# Fitting a minibinder to fructosamine kinase

How can a small helical protein cover a patch of tryptophans and leucines while also satisfying the charged side chains around it? That is the problem posed by this site on a fructosamine kinase from Dermacoccaceae.

Target sequence: MPTSGSTSTDTELLARYAVPELLELGAGAAVRATGSGVRSYLADGRGVAWHVPDTLSGRAAIDAELSAQRVTGSLARRAGSTDPAVVWPRWIQCEVTAKLLGLPVLSWLGWPGLIVPGDLARQVRVAFVPVRDVLVCCGLRAQH

Starting minibinder, 81 residues: MFGFLDFDKLSDSQRYALGVLRKHLLANPGRKFHNRIQKTEIFLDALDEVEERVKDPEKIKKIRELFKIVYAHIFGGDDDQ

Structure prediction before any mutation:
């Protein structure tokens, strides 16, 4: 819990750094070769790297998806929607939350609607940044 | 396929669920080259089929935990970082 307002909040840090100018979108091989450890890869072979300051990189994560990608099958059933504008923000927020909190892959299997449970959601702060045809979720793990 | 698991310690419902999962994995022979969404869909399809027969919430909870372990083992749990 924060005890002072003298330092930037995670909301303020995301407003500063979760911006398209710091999100490199390119071929997966090129993104994998970048110096940033904060990366995500897309179904079309591209990747995204978040060039967040070193002071934040140890508690930063991203996940990204093609914003108009079709949502079908069991994923749509779990989300309760086939609308890409509903599902992909939920999916990438679940993935970022799991990355930041060290939760196993598929931790969201028990989360109705692909909605991060409130107790977990309070442990992270996220921002959504559209970059061309890609939606990126940028996240910071809460300190303490 | 699931040689890393100790079958003697699994419940009957967990063994049933693995049989269903095996069927779905075998139906997807190119799964090693799937993206994360496609790999996840295999497991979700299997879980949907399991949940049609297994109704006890506590059994389903244990099956989900088992599926997380299996996913991590089969796909390395970290396929795209």
């Amino acid at each position: 819990m924060p005890t002072s307002g003298s330092t930037s909040t995670d909301t303020e840090l995301l407003a500063r750094y979760a911006v398209p100018e710091l999100l490199e979108l390119g071929a997966g091989a090129a993104v994998r070769a970048t110096g940033s450890g904060v990366r995500s890869y897309l179904a079309d072979g591209r990747g995204v790297a978040w060039h967040v300051p070193d002071t934040l990189s140890g508690r930063a994560a991203i996940d990204a998806e093609l914003s108009a990608q079709r949502v079908t099958g069991s994923l749509a059933r779990r989300a309760g929607s086939t609308d890409p504008a509903v599902v992909w923000p939920r999916w990438i927020q679940c993935e970022v939350t799991a990355k930041l909190l060290g939760l196993p892959v598929l931790s969201w299997l028990g989360w109705p609607g692909l909605i991060v449970p409130g107790d977990l959601a309070r442990q992270v702060r996220v921002a959504f940044v559209p970059v061309r045809d890609v939606l990126v979720c940028c996240g910071l793990r809460a300190q303490h | 396929m699931f040689g890393f698991l100790d079958f003697d310690k699994l419940s009957d419902s967990q063994r049933y669920a693995l049989g269903v999962l095996r069927k779905h994995l075998l139906a997807n022979p190119g799964r090693k080259f799937h993206n994360r969404i496609q790999k996840t869909e295999i497991f979700l399809d299997a879980l949907d089929e399991v949940e049609e027969r297994v109704k006890d919430p506590e059994k389903i909870k244990k099956i989900r935990e088992l599926f997380k372990i299996v996913y991590a083992h089969i796909f390395g749990g970290d396929d795209d970082q």

All structures and binding outcomes here are computed predictions, not measurements. Each trial makes substitutions in the parent, the best binder so far, and only an improvement is carried forward.

## K68->G

Binder K68, in helix 3, rests against target L106 and S107. Would K68->G disrupt binding?

No, predicted binding looks undisturbed. Glycine only grazes target V105 and L106, so the lysine's packing seems dispensable.

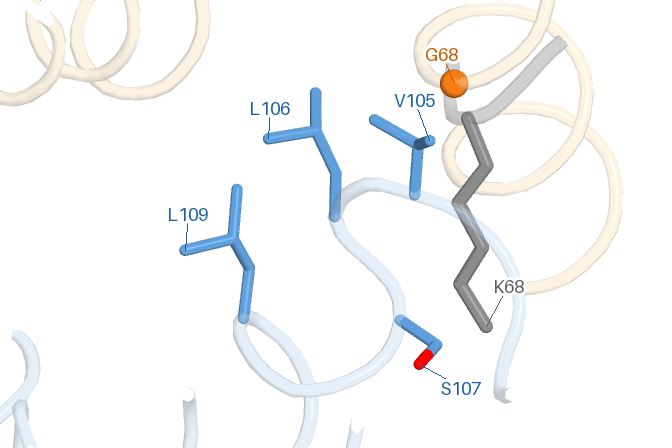
K68->G near target V105, L106, S107 and L109, with the old side chain gray, the new residue orange and target residues blue. In every panel, a dashed line is a polar contact in that particular model; the text goes by what most predictions agree on, which may be fewer bonds.

## G77->V

Binder G77 lies in the C-terminal loop, with no lasting target contact. What's the verdict on G77->V?

Indifferent: no real change is predicted. Valine finds no steady partner either, so its extra carbons presumably go unused.

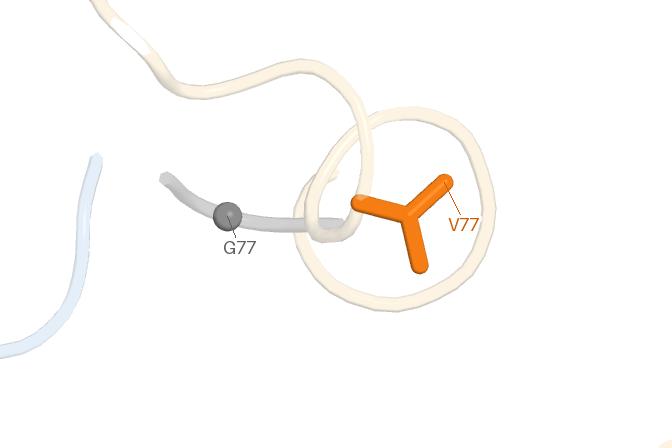
G77->V, with the old binder laid onto the new pose and no target residue close enough to draw.

## L47->F

Binder L47, in helix 2, leans on target R78. Is it true that L47->F would impair recognition?

True, modelled recognition is impaired. Phenylalanine still meets target R78, and the contacts do not explain the loss. The rigid ring may simply fit less well.

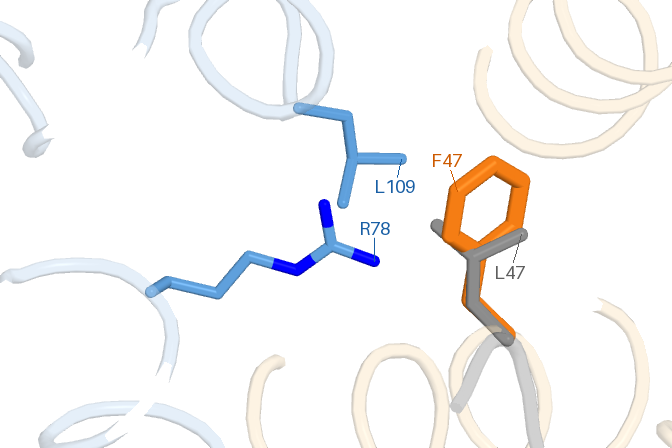
L47->F beside target R78 and L109.

## L44->A and E51->R

In helix 2, binder L44 nestles among target S74, L75, R78 and W108, while binder E51 forms a salt bridge with that arginine. Does binding get worse or better with L44->A and E51->R?

Far worse, the prediction says, and no reliable pose emerges. Alanine removes hydrophobic bulk, and arginine brings positive charge toward target R78. Either could be responsible.

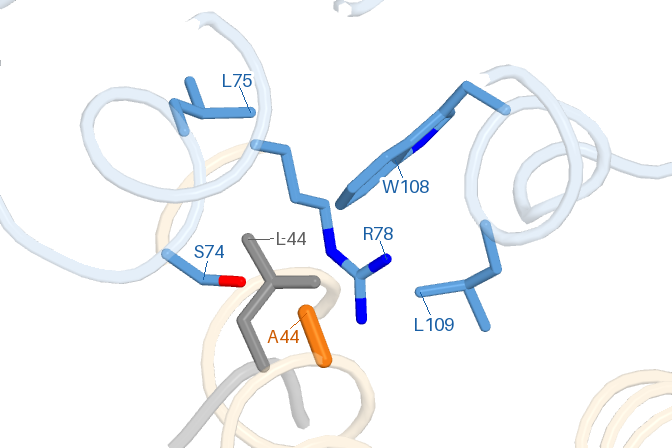
L44->A among target S74, L75, R78, W108 and L109.

## L47->K and D48->E

Binder L47 touches target R78. Its neighbor D48 hydrogen-bonds to target S74 and forms salt bridges with target R77 and R78. Would L47->K with D48->E improve on the parent?

No, a large setback is predicted, and the binder cannot be placed with confidence. Lysine may repel the arginines, or the longer glutamate may misplace its charge.

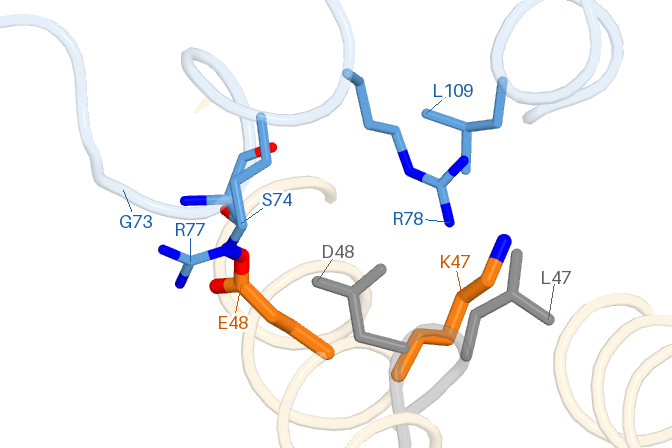
L47->K and D48->E near target G73, S74, R77, R78 and L109.

## E41->G and D48->A

Binder E41, in helix 2, brushes target T72, S74 and L75, while binder D48 engages target S74, R77 and R78. Would E41->G with D48->A disrupt binding?

Yes, predicted binding is severely disrupted, leaving the pose uncertain. Alanine cannot form salt bridges and glycine tends to loosen helices, so both may contribute.

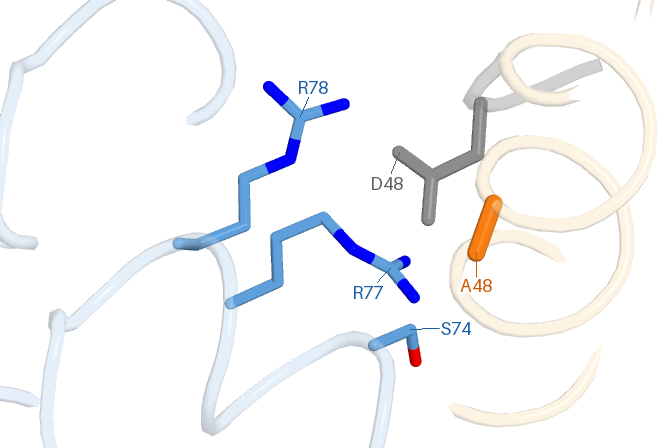
D48->A facing target S74, R77 and R78.

## K68->E

Binder K68 lies against target L106 and S107. What's the verdict on reversing its charge with K68->E?

Computed binding is about the same. Glutamate touches the same uncharged residues, which suggests, together with the glycine result, that this position needs no particular charge.

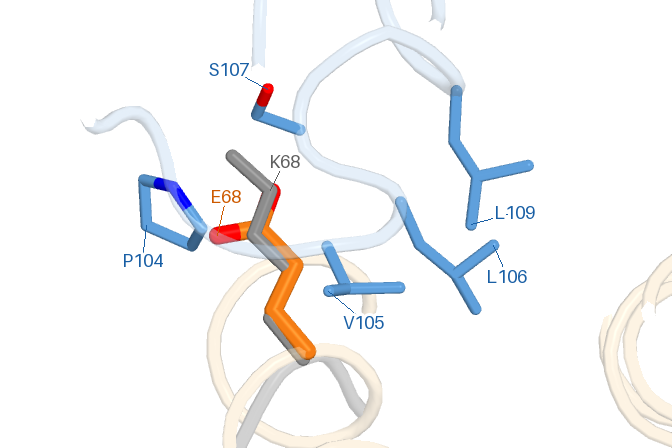
K68->E beside target P104, V105, L106, S107 and L109.

## T40->M and D48->N

Binder T40, in helix 2, contacts target W91, L106 and W108, and binder D48 pairs with target R77 and R78. T40->M with D48->N would impair recognition: true?

True, the model expects weaker recognition. Methionine keeps threonine's partners, while asparagine touches target R77 and hydrogen-bonds to target R78. Losing the aspartate's charge may be the cost, although binder E52 gains a salt bridge to target R77. Methionine's bulk could also matter.

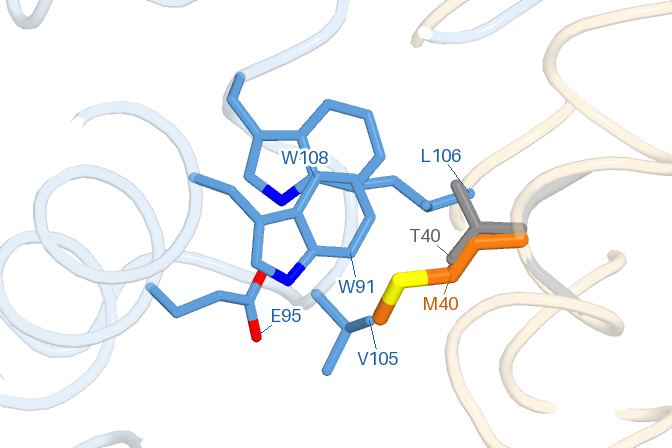
T40->M among target W91, E95, V105, L106 and W108.

## I37->L and T40->A

Early in helix 2, binder I37 meets target E65, W88 and W91, and binder T40 meets target W91, L106 and W108. Is binding worse or better with I37->L and T40->A?

Better, by prediction, and this variant becomes the parent. Leucine keeps isoleucine's partners, while alanine retains only target W108. Binder H34 now reaches target A43 and G45, and binder N35 hydrogen-bonds to the backbone of target Y41, though binder R36 loses its salt bridges to target D63 and E65. The helix may settle more comfortably against the tryptophans, but neither substitution can take the credit alone.

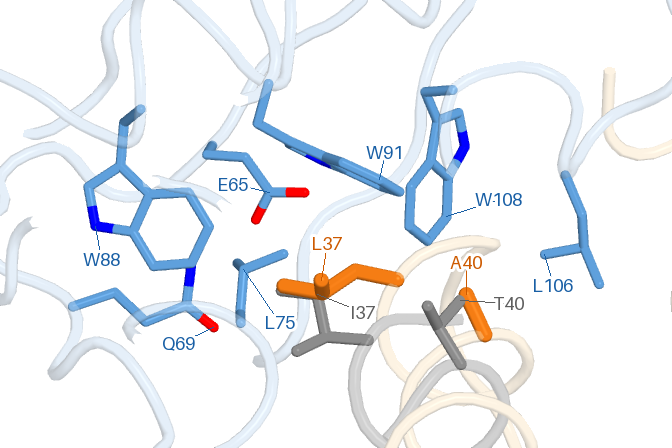
I37->L and T40->A with target E65, Q69, L75, W88, W91, L106 and W108.

## G77->N

Binder G77, in the tail, has no steady partner. Would swapping the parent for the G77->N variant improve binding?

Yes, an improvement is predicted, and it is carried forward. Asparagine lies against target V105 and hydrogen-bonds to its backbone. Valine brought no gain here in the earlier parent, so the polar amide is the likely advantage.

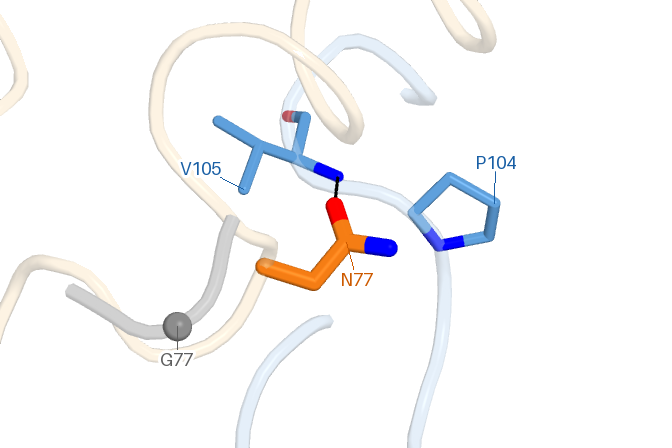
G77->N near target P104 and V105, with the old binder laid onto the new pose.

## R22->K

Binder R22, in helix 1, makes no persistent target contact. Would R22->K disrupt binding?

No, modelled binding holds steady. Lysine keeps the charge and also stays off the target, which probably explains the indifference.

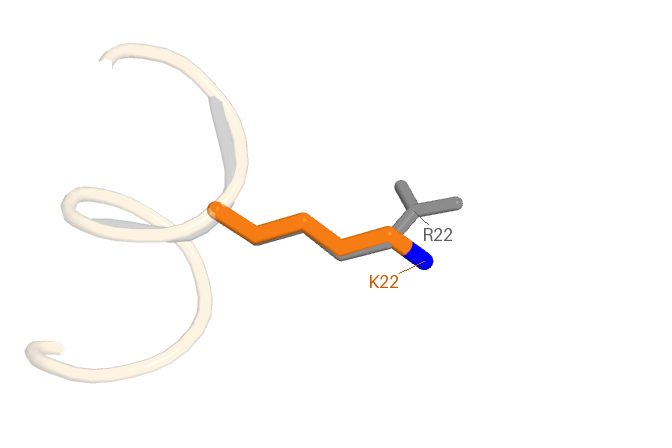
R22->K, with no target residue close enough to draw.

## R36->Y and D45->E

In helix 2, binder R36 forms a salt bridge with target E95, touches target V105 and sits near the like charge of target K99. Binder D45 hydrogen-bonds to target S74. What's the verdict on R36->Y with D45->E?

Unfavorable: predicted binding is much weaker. Tyrosine holds no steady contact, and glutamate touches target S74 without the hydrogen bond. The lost salt bridge is a plausible cause, though the trial does not isolate it.

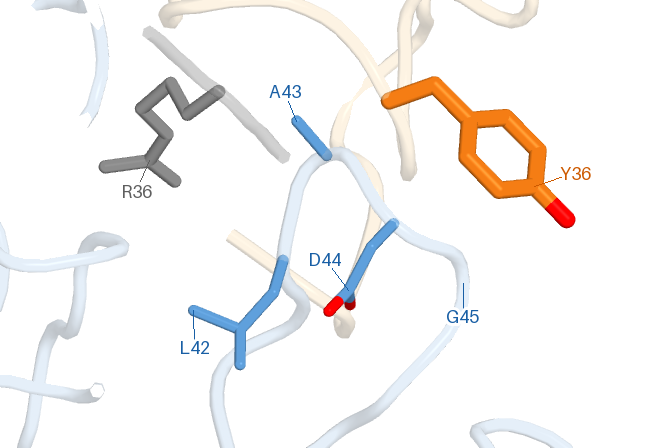
R36->Y near target L42, A43, D44 and G45, with the old binder laid onto the new pose.

## Y71->I

Binder Y71, in helix 3, covers target V105 and L106. Is it true that Y71->I would impair recognition?

True, and the predicted loss is large. Isoleucine reaches the same residues, but binder H34 leaves target A43 and G45, and binder R36 leaves target V105. The broad ring may support the binder's overall seating in a way that a short, branched side chain cannot.

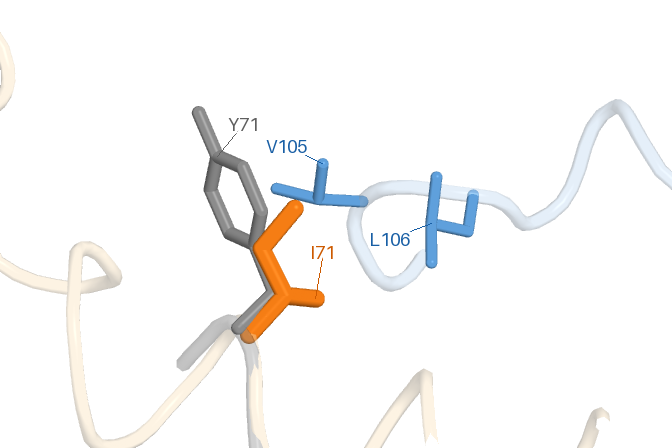
Y71->I against target V105 and L106.

## H34->F and E52->K

Binder H34, in the loop before helix 2, touches target A43 and G45. Binder E52, within that helix, has no steady partner. Do H34->F and E52->K make binding worse or better?

Most likely neither, according to the model. Neither new side chain holds the target, and binder Q38 loses a hydrogen bond to the backbone of target A43. These peripheral contacts appear expendable.

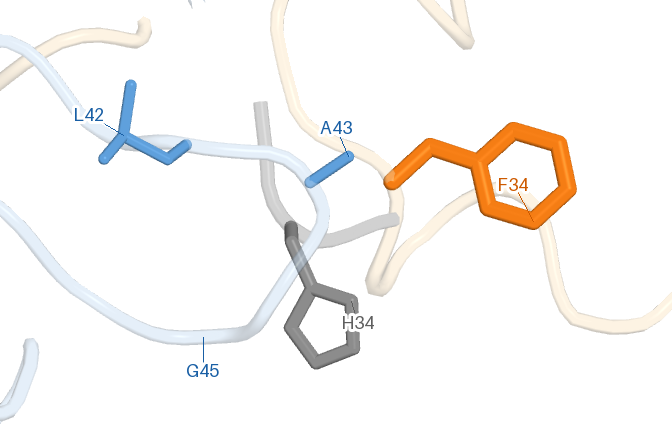
H34->F near target L42, A43 and G45.

## D45->N and Q81->R

Binder D45 hydrogen-bonds to target S74, and the binder's last residue, Q81, makes backbone hydrogen bonds with target R32 and R39. Would D45->N with Q81->R improve on the parent?

No, the computed result is a lateral change. Asparagine keeps the bond to target S74, suggesting that it needs no charge, and arginine keeps the backbone bond to target R39.

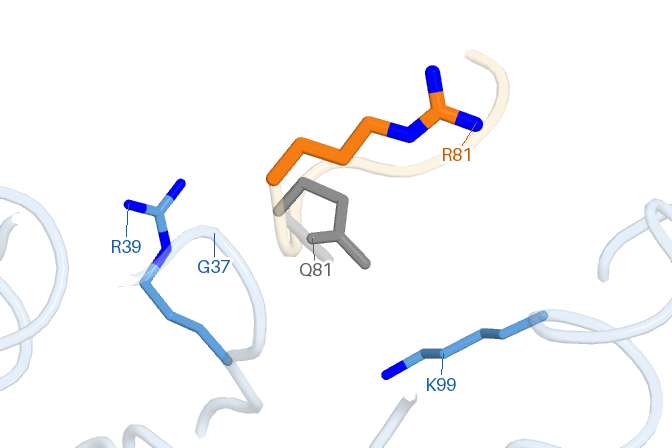
Q81->R near target G37, R39 and K99.

## E41->Q and R64->Y

Binder E41 rests on target T72. Binder R64, in helix 3, touches target L109 close to the positive charge of target R78. Would E41->Q with R64->Y disrupt binding?

No, the pair enhances predicted binding and gives a new parent. Glutamine hydrogen-bonds to target T72 and S74. Tyrosine stays on target L109 and hydrogen-bonds to target R78, replacing a repulsion with an attraction. In the tail, binder D79 and D80 gain salt bridges to target K99 and R39, respectively. Better polar matching probably helps, but each substitution's share is unknown.

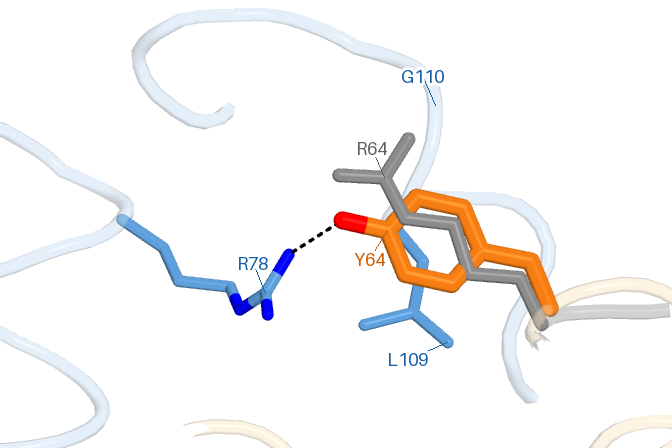
R64->Y beside target R78, L109 and G110.

## E51->W and Y71->L

Binder E51 forms salt bridges with target R77 and R78, while binder Y71 lies over target V105 and L106. What's the verdict on E51->W with Y71->L?

Unfavorable: far weaker binding is expected, with no trustworthy pose. Tryptophan gives up the negative charge and leucine gives up the ring. Both echo earlier losses, and either might be enough.

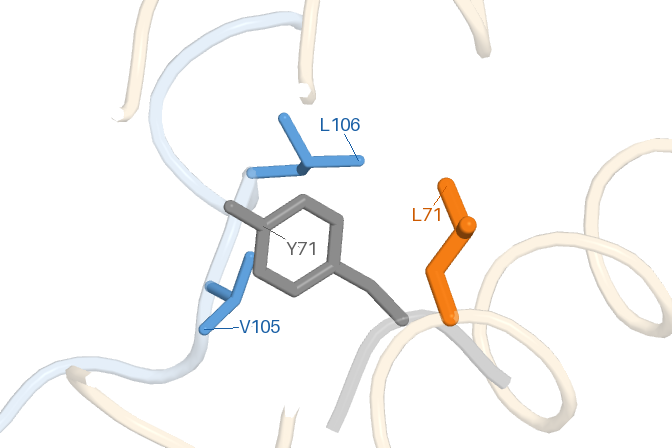
Y71->L beside target V105 and L106.

## What does this target want from a binder?

The best design carries I37->L, T40->A, E41->Q, R64->Y and G77->N. It is predicted to bind far better than the start, with a confidently modelled interface.

Final sequence: MFGFLDFDKLSDSQRYALGVLRKHLLANPGRKFHNRLQKAQIFLDALDEVEERVKDPEKIKKIYELFKIVYAHIFGNDDDQ

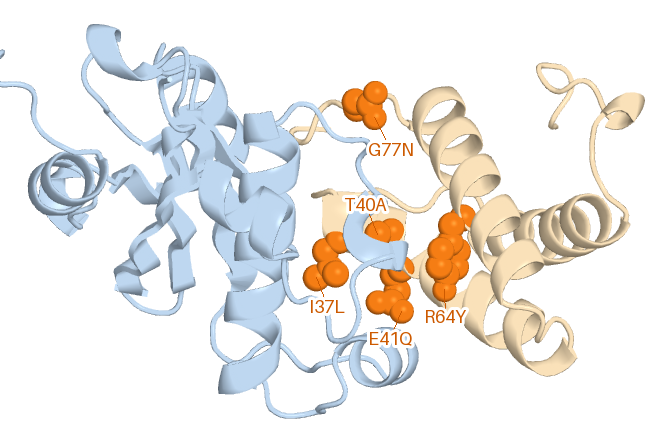
The final complex, with the target pale blue, the binder pale orange and side chains that differ from the start as orange spheres.

The predictions favor a hydrophobic center of modest side chains on helix 2: binder L37 against target W88 and W91, with binder A40 and L44 against target W108. From helix 3, they favor the ring of binder Y71 over target V105 and L106.

Around that center, they favor complementary polar groups. Binder D48 and E51 offer negative charge to the target's R77 and R78 patch, and binder R36 offers positive charge to target E95. Neutral hydrogen-bonding side chains suit binder positions 41, 64 and 77, although N77 shows only packing against target V105 in the final model. Of these preferences, only those at 71 and 77 rest on single substitutions.

Binder positions 22, 34, 52, 68 and 81 tolerate the changes tried, as does asparagine at 45. The predictions argue against phenylalanine at 47 or an aliphatic residue at 71. On the less certain evidence of paired substitutions, they also discourage shrinking binder L44, replacing binder R36, D48 or E51, and adding positive charge opposite target R78.